Q: The target is the HTH-type transcriptional repressor RghR.

Target sequence: MSDDNQSQIRQSSLPASEDVDSAIGSALRSLREAQSLTARQLAEQSGISAAMISRIENAQVSPSIATMTALTNALDIPLVSLFRETSSERADFTHVRQGEGIVSTRLVGDHIHHYVNLALHRRRDMNFEAHLITVTQQSAAPPSYVEHGVIFMHVLKGSARYNYGKQQMVLEAGDSLSIDAELSHGINELLTDEFVFLSVQAECRR

Starting minibinder: GIWRLDLKETPERASRLSVLRQLMAAVDLNGGEVPRVIVDTTGFTEEEERAIYRGVDLAIMVVLRSIRRRRRQ

Modelled complex:
């Protein structure tokens, strides 16, 4: 039994997690039944015991991410499908209204970026994600990145000096840049107090 | 309010479910409104940081759907 089961027992101060557990369980049952699989058959395909699957479906335990990943991989569906309200959800979409996005401030030393998640799609043949990114602090050692796929950037506010391979360019509000992400790239210098851009990344899955 | 995610567990235990629980609690404590979250990965390896960010991204999308559903009701 995983440590996740013990964390559920100690959740009296977190009533929202019970709602999440119920939603996960209902979604798992619906998705499993949509594929005409018994709990035993899903257990065989996922390596998760039928008893555990039954407990998860009845919201009697909070499954770990590893357990949910094993179950959704066996069902050949995205992990996010377990967090939908209904089994009949027809379109995989998310509407993020202005001001409703969760701002995550990502810190590594003096490198600080503010992210708002706009889109995340994981498909069999591709990953697609979009973020609104705000940078307000010049790092003493600005990072460079090597990633996969293609990144599209569109600047909404401010200006920054940007490196792509051996090239250096100034990006200003209204500018767009599309790059092959497998060559080194990154923001070298902020030229204004704030640099805000939309970042869209698409990459192939094998 | 502003909420700092507790990442003291191992990267496997700083799982997407742990992040999801913390975000849902933060929404409840923030009156059902969108929280601001701090993700400090100082001292984690690059692989650990990437796993944490992936978990945060997935959990955020789930929370946004939950907030939208509550407002429709």
């Amino acid at each position: 039994m995983s440590d996740d089961n013990q964390s559920q027992i100690r959740q009296s101060s977190l009533p929202a997690s019970e709602d999440v557990d119920s939603a996960i369980g209902s979604a798992l049952r619906s998705l499993r039944e949509a594929q005409s699989l018994t709990a035993r058959q899903l257990a065989e395909q996922s390596g998760i015991s039928a008893a555990m699957i039954s407990r998860i479906e009845n919201a009697q335990v909070s499954p770990s991410i590893a357990t949910m990943t094993a179950l959704t991989n066996a069902l050949d569906i995205p992990l996010v499908s377990l967090f939908r309200e209904t089994s009949s959800e027809r379109a995989d979409f998310t509407h993020v209204r202005q001001g409703e996005g969760i701002v995550s401030t990502r810190l590594v030393g003096d490198h600080i970026h503010h992210y708002v998640n706009l889109a995340l799609h994981r498909r069999r043949d591709m990953n697609f994600e979009a973020h609104l990114i705000t940078v307000t602090q010049q790092s003493a050692a600005p990072p460079s990145y090597v990633e996969h796929g293609v990144i599209f950037m569109h600047v909404l506010k401010g200006s920054a000096r940007y490196n792509y391979g051996k090239q250096q360019m100034v990006l200003e509000a209204g500018d767009s840049l599309s790059i092959d992400a497998e060559l080194s790239h990154g923001i070298n210098e902020l030229l204004t107090d704030e640099f805000v851009f939309l970042s869209v990344q698409a990459e192939c899955r094998r | 309010g502003i909420w700092r995610l507790d990442l003291k567990e191992t990267p496997e235990r700083a799982s997407r479910l742990s992040v999801l629980r913390q975000l849902m609690a933060a929404v409840d404590l923030n009156g059902g409104e969108v929280p601001r979250v701090i993700v400090d990965t100082t001292g984690f390896t690059e692989e650990e940081e990437r796993a944490i960010y992936r978990g945060v991204d997935l959990a955020i999308m789930v929370v946004l759907r939950s907030i939208r559903r509550r407002r429709r009701q």

A: All structures and binding effects discussed here are computed predictions, not experimental findings.

Q: Before I put L58S on the order sheet, does it hurt binding?

A: No, it is predicted to help. Leu58, in the binder's second helix, rests against target Leu120. Serine instead hydrogen-bonds to target Arg122, and the binder shifts, losing contacts with target Glu100. A small polar group may suit the neighbouring arginine better. This candidate becomes the parent, the design that further edits build on.

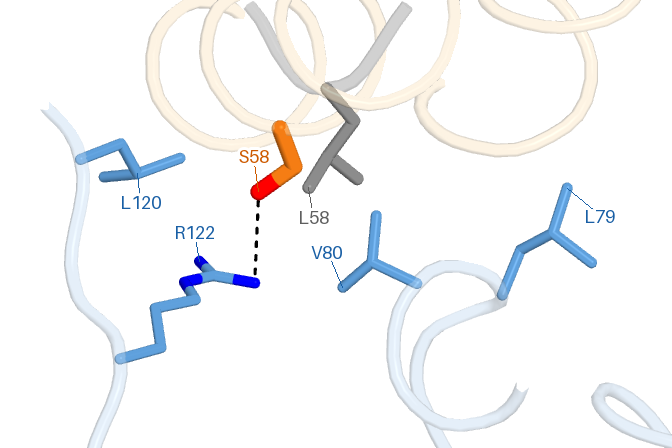
L58S, with the old side chain gray, the new one orange, and target Leu79, Val80, Leu120 and Arg122 blue. Throughout, dashed lines are the polar contacts of just the one model drawn; the text goes by what most predictions agree on, which may be fewer bonds.

Q: How would you rate T42S?

A: Neutral, most likely. Either residue in this binder loop hydrogen-bonds to the backbone of target Gly109, so threonine's extra methyl seems dispensable. The parent stays.

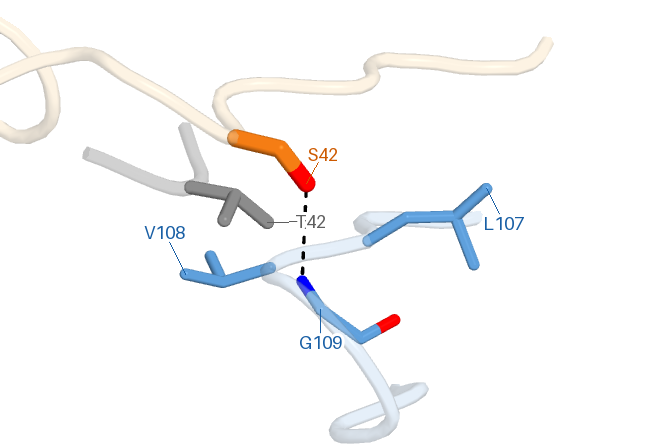
T42S beside target Leu107, Val108 and Gly109.

Q: Say we engineer in R13E, M61A and V62I. Gain, loss or no real change?

A: A large predicted loss, with no reliable bound structure. In the parent's second helix, Met61 lies against target Thr94 and Leu120, while binder Arg13 and Val62 only graze the target. Shortening methionine plausibly removes useful packing, but the three effects cannot be separated. None is kept.

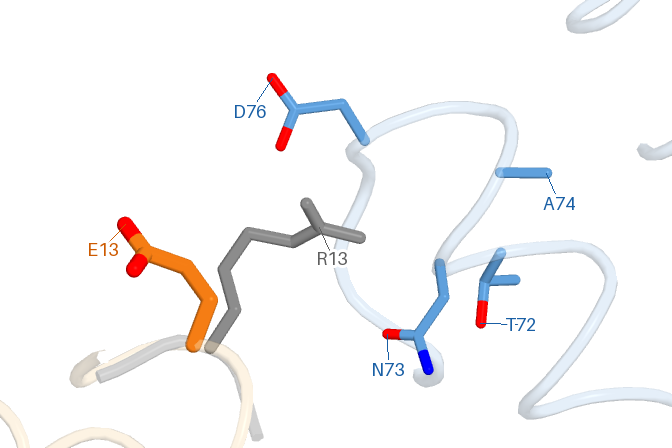
R13E laid onto the parent's pose, near target Thr72, Asn73 and Asp76.

Q: I'm thinking about E49I, Y53E and R69L. Worth it?

A: Probably not; binding is predicted to fall sharply, so the parent stands. Binder Tyr53 leans on target Arg106, Glu49 only brushes the target, and Arg69 has no steady partner. Losing the aromatic ring is a reasonable suspect, though this candidate has no dependable pose to check.

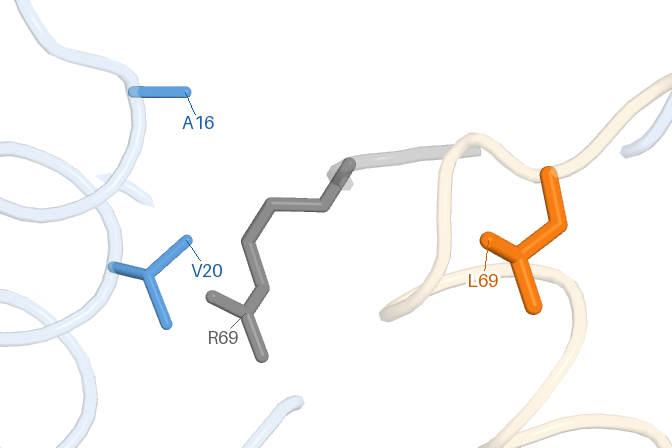
R69L laid onto the parent's pose, near target Ala16 and Val20.

Q: So if I introduce K8T, R13D and L64R, does binding go down?

A: Yes, it is predicted to drop steeply, and the edits are discarded. Of these binder residues, only Leu64 in the second helix makes a firm contact, with target Ile102. A charge may fit poorly against that hydrophobic side chain, but no clear pose emerges and the other edits could contribute.

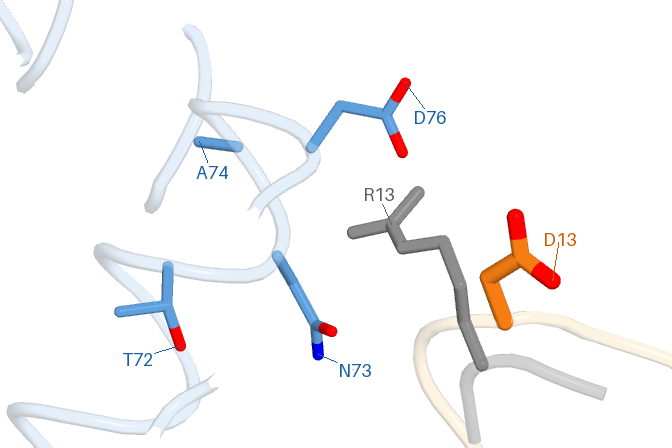
R13D overlaid on the parent's pose, beside target Asn73, Ala74 and Asp76.

Q: Before I order R36V, does it hurt binding?

A: Yes, predicted binding suffers badly, and the binder can no longer be placed with confidence. Its Arg36 only skims target Val103, so contacts do not explain the size of the loss. Arginine stays in this loop position, just ahead of the binder's strand.

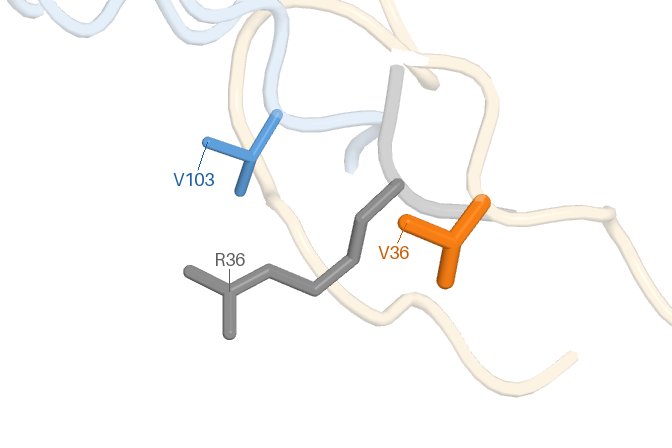
R36V laid onto the parent's pose, next to target Val103.

Q: Rate R16F, G32A and S66F as a set.

A: Beneficial, most likely. None of the old residues holds a steady contact. In a shifted pose, Phe66 on the binder's second helix nestles among target Val20, Ile24, Met68 and Phe83, and Phe16 on its first helix meets target Val80. Binder Ala32 stays unengaged, while its Arg69 gains a salt bridge to target Asp21. Covering hydrophobic surface probably helps, though no edit is isolated. This is the new parent.

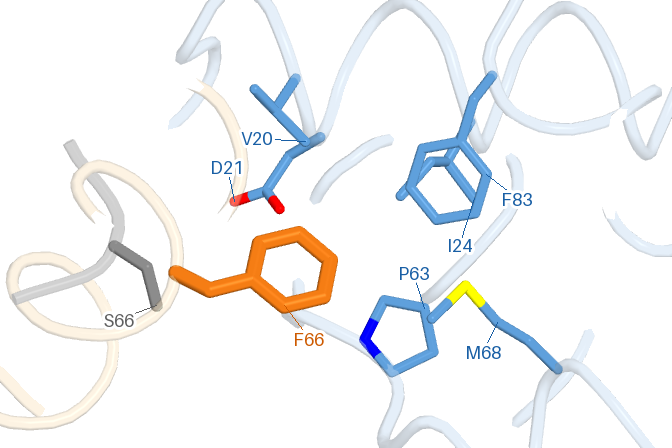
S66F among target Val20, Asp21, Ile24, Met68 and Phe83.

Q: Say we add R4F and E46Y. Gain, loss or no real change?

A: A predicted loss. Tyr46, in the binder's second helix, reaches target Tyr145 where glutamate has no steady partner. However, binder position 4 loses its light touch on target Leu107, and the pose moves. Evidently a new aromatic contact does not guarantee improvement. Neither edit is kept.

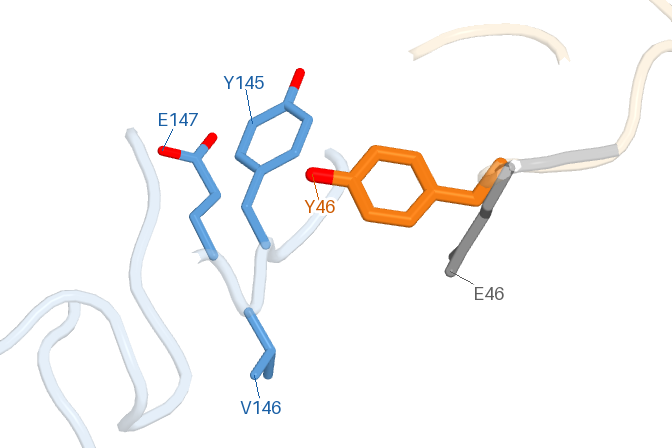
E46Y near target Tyr145, Val146 and Glu147, with the parent laid onto the new pose.

Q: Is V39L worth it?

A: Probably not; binding is predicted to fall. Both residues in the binder's strand make backbone hydrogen bonds to target Thr105 and Leu107 and touch Arg106. The contacts offer no explanation, but valine's beta-branched shape generally favors strands. Valine stays.

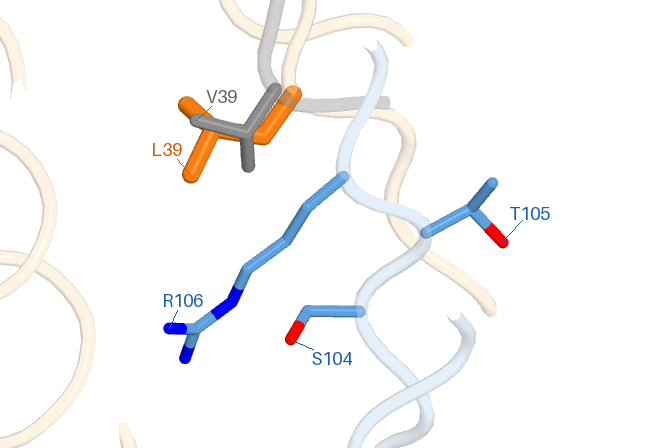
V39L alongside target Ser104, Thr105 and Arg106.

Q: If I introduce V34M and R70E, does binding go down?

A: Yes, the predicted drop is large, leaving no trustworthy pose. Binder Val34 sits in a loop against target Ile102, whereas binder Arg70 has no lasting contact. Methionine may fit badly, or the charge reversal may matter. The parent is unchanged.

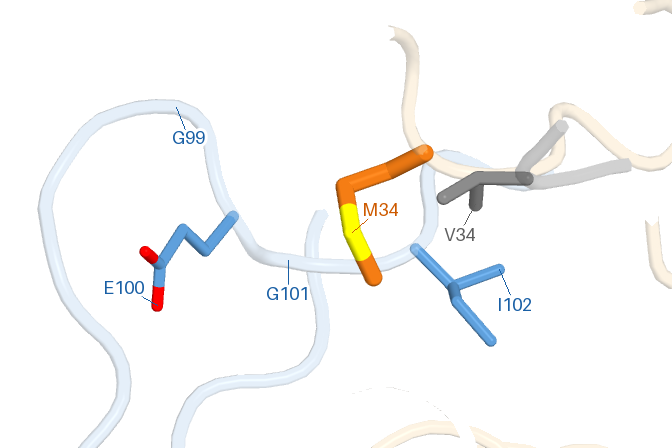
V34M near target Glu100, Gly101 and Ile102.

Q: Before E49R goes on the order sheet, does it hurt?

A: No, it is actually predicted to help. Glu49, in the binder's second helix, hardly reaches target Val108, while arginine settles against it. The longer hydrocarbon stretch probably supplies that packing. E49R joins the parent.

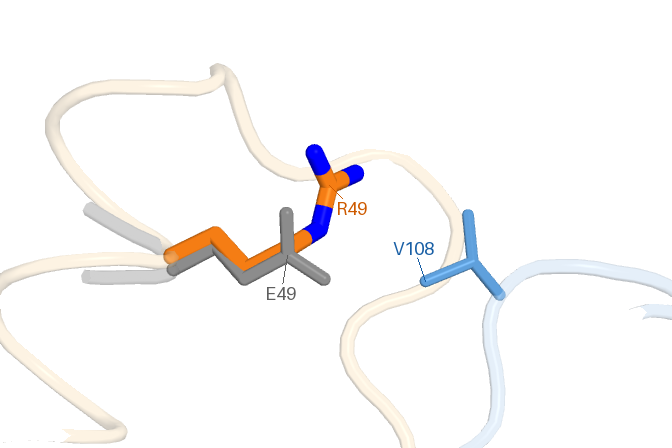
E49R beside target Val108.

Q: How does D57R rate?

A: Very harmful, most likely, with no convincing pose. Asp57, in the binder's second helix, forms a salt bridge with target Arg106 and hydrogen bonds with Asn117 and His131. Although target Glu129 is close enough to make a positive charge tempting, arginine would presumably break that network and repel Arg106. Aspartate stays.

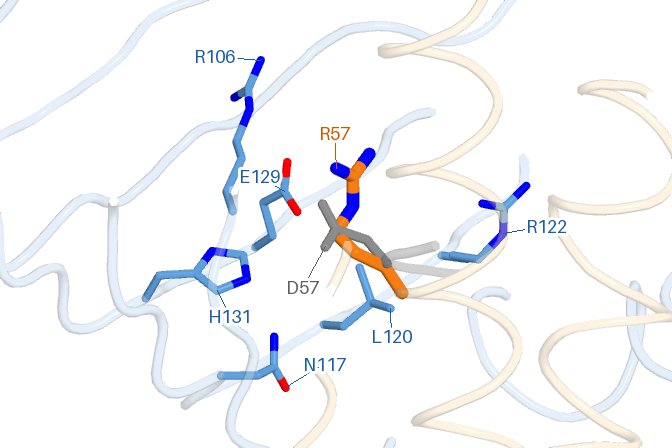
D57R among target Arg106, Asn117, Glu129 and His131.

Q: Say we engineer in R13E and R68Q. Gain, loss or neither?

A: A predicted gain, and both enter the parent. In the binder's second helix, Gln68 retains arginine's hydrogen bond to the backbone of target His95, and trades a salt bridge with target Glu100 for a hydrogen bond and packing. Binder position 13 has no steady contact either way. As the pose shifts, binder Glu12 pairs with target Arg122, which loses its like-charge encounter with binder Arg54. Better charge matching may contribute, but neither edit earns sole credit.

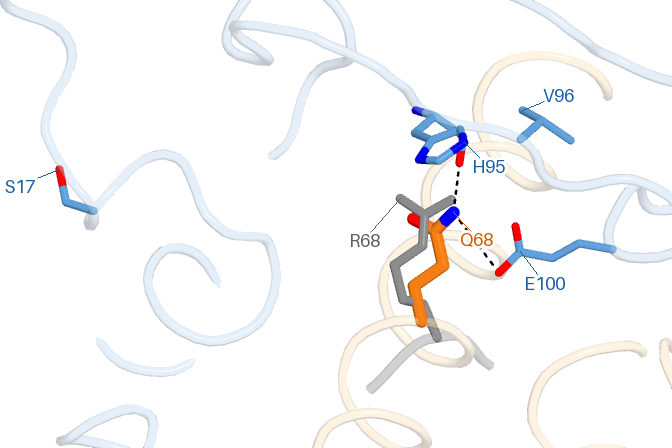
R68Q with target Ser17, His95, Val96 and Glu100.

Q: I'm considering R4M, L7Y and D40A. Worth it?

A: Probably not; predicted binding falls a long way, and no pose is reliable. Binder Asp40, in the strand, lies against target Leu107, while the two loop residues have no steady target contact. Lost packing or a disturbed binder fold could be responsible. The parent stands.

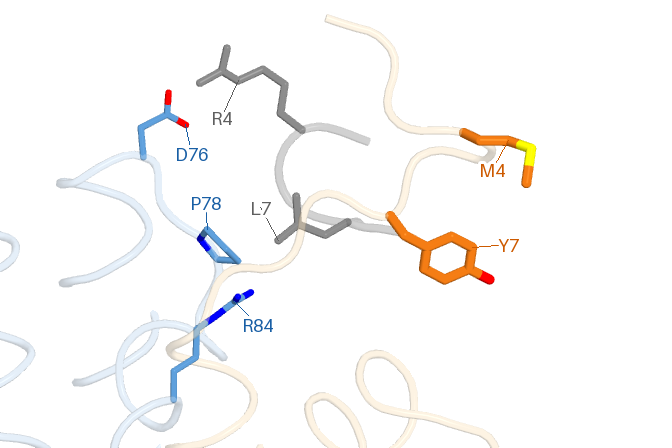
R4M and L7Y laid onto the parent's pose, near target Asp76, Pro78 and Arg84.

Q: So does binding go down with L17I?

A: No, it is predicted to hold steady. Leu17, in the binder's first helix, has no regular partner, whereas isoleucine touches target Leu79 and Val80. The added contact brings no clear benefit, so leucine remains.

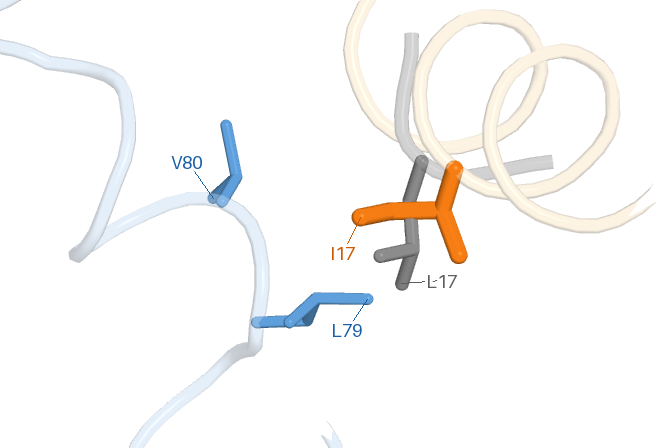
L17I next to target Leu79 and Val80.

Q: Before I order R36G with V63L, do they hurt binding?

A: Yes, predicted binding suffers greatly, with no settled pose, and both are dropped. In this parent, Arg36 rests on target Val103, and Val63 in the second helix on target Ile102. Glycine removes a side chain and may loosen the loop, echoing the loss with R36V, though leucine could also crowd Ile102.

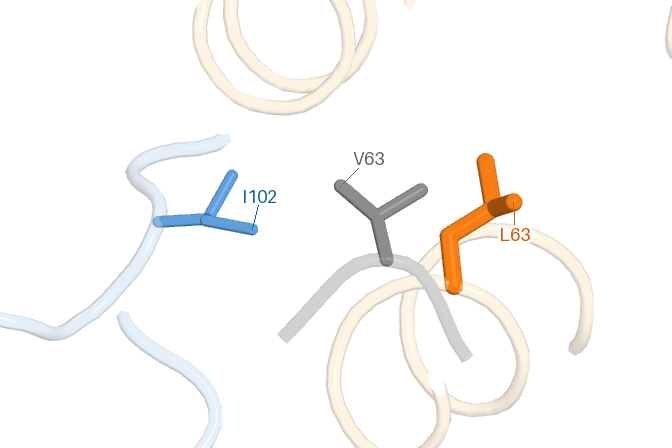
V63L laid onto the parent's pose, beside target Ile102.

Q: Rate I60V for me.

A: Neutral, most likely. Valine keeps this second-helix position in touch with target Ile102 and Asn117, suggesting that isoleucine's extra carbon adds little. The parent retains isoleucine.

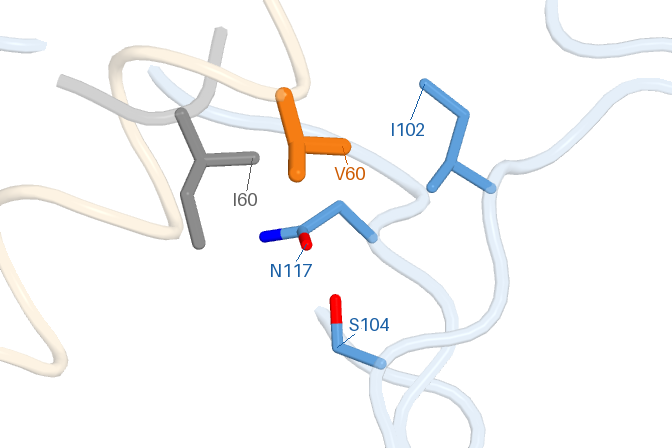
I60V with target Ile102, Ser104 and Asn117.

Q: Say we combine D28V, R54D and I60L. Gain, loss or no real change?

A: A predicted loss. In the binder's second helix, Asp54 gains a salt bridge to target Arg122 but sits near the like-charged target Glu129. Binder Leu60 keeps isoleucine's partners, and position 28 remains unengaged. The pose shifts, separating binder Glu12 from target Arg122 and binder Phe16 from target Phe83. Those costs may outweigh new hydrogen bonds elsewhere. The parent stays.

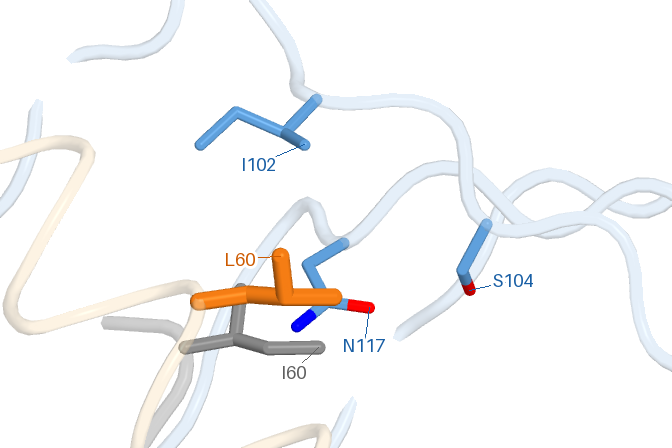
I60L with target Ile102, Ser104 and Asn117.

Q: Which design comes out best overall?

A: The one carrying R13E, R16F, G32A, E49R, L58S, S66F and R68Q. It is predicted to bind far better than the start, with a confidently modelled interface.

Its sequence: GIWRLDLKETPEEASFLSVLRQLMAAVDLNGAEVPRVIVDTTGFTEEERRAIYRGVDSAIMVVLRFIQRRRRQ

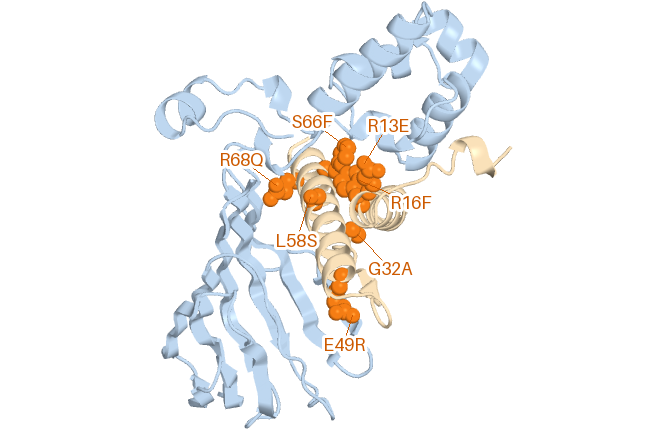
The final complex, with the target pale blue, the binder pale orange and side chains that differ from the start as orange spheres.

Q: What does this target want from a binder?

A: The predictions favor a strand and a helix working together. Binder Val37, Val39 and Thr41 pair their backbones with the target strand at Val103, Thr105 and Leu107. Valine is preferred to leucine at binder position 39, and Arg36 is best retained just ahead of the strand.

On the binder's second helix, they favor a short acid at 57, facing target Arg106, Asn117 and His131, a small polar residue at 58 near target Arg122, and a long side chain at 49 reaching target Val108. Hydrophobic binder residues at 34, 35, 60 and 63 surround target Ile102.

Evidence from grouped edits is less certain. It supports keeping binder Tyr53, Met61 and Leu64, placing phenylalanines at 16 and 66 near target Phe83 and Val20, and using glutamine at 68 beside target Glu100.

The predictions argue against arginine at binder position 57 and valine at 36, and more tentatively against shrinking Met61 or charging Tyr53 or Leu64. Conservative edits such as T42S, L17I and I60V are tolerated, but an added contact alone is no reason to expect tighter binding.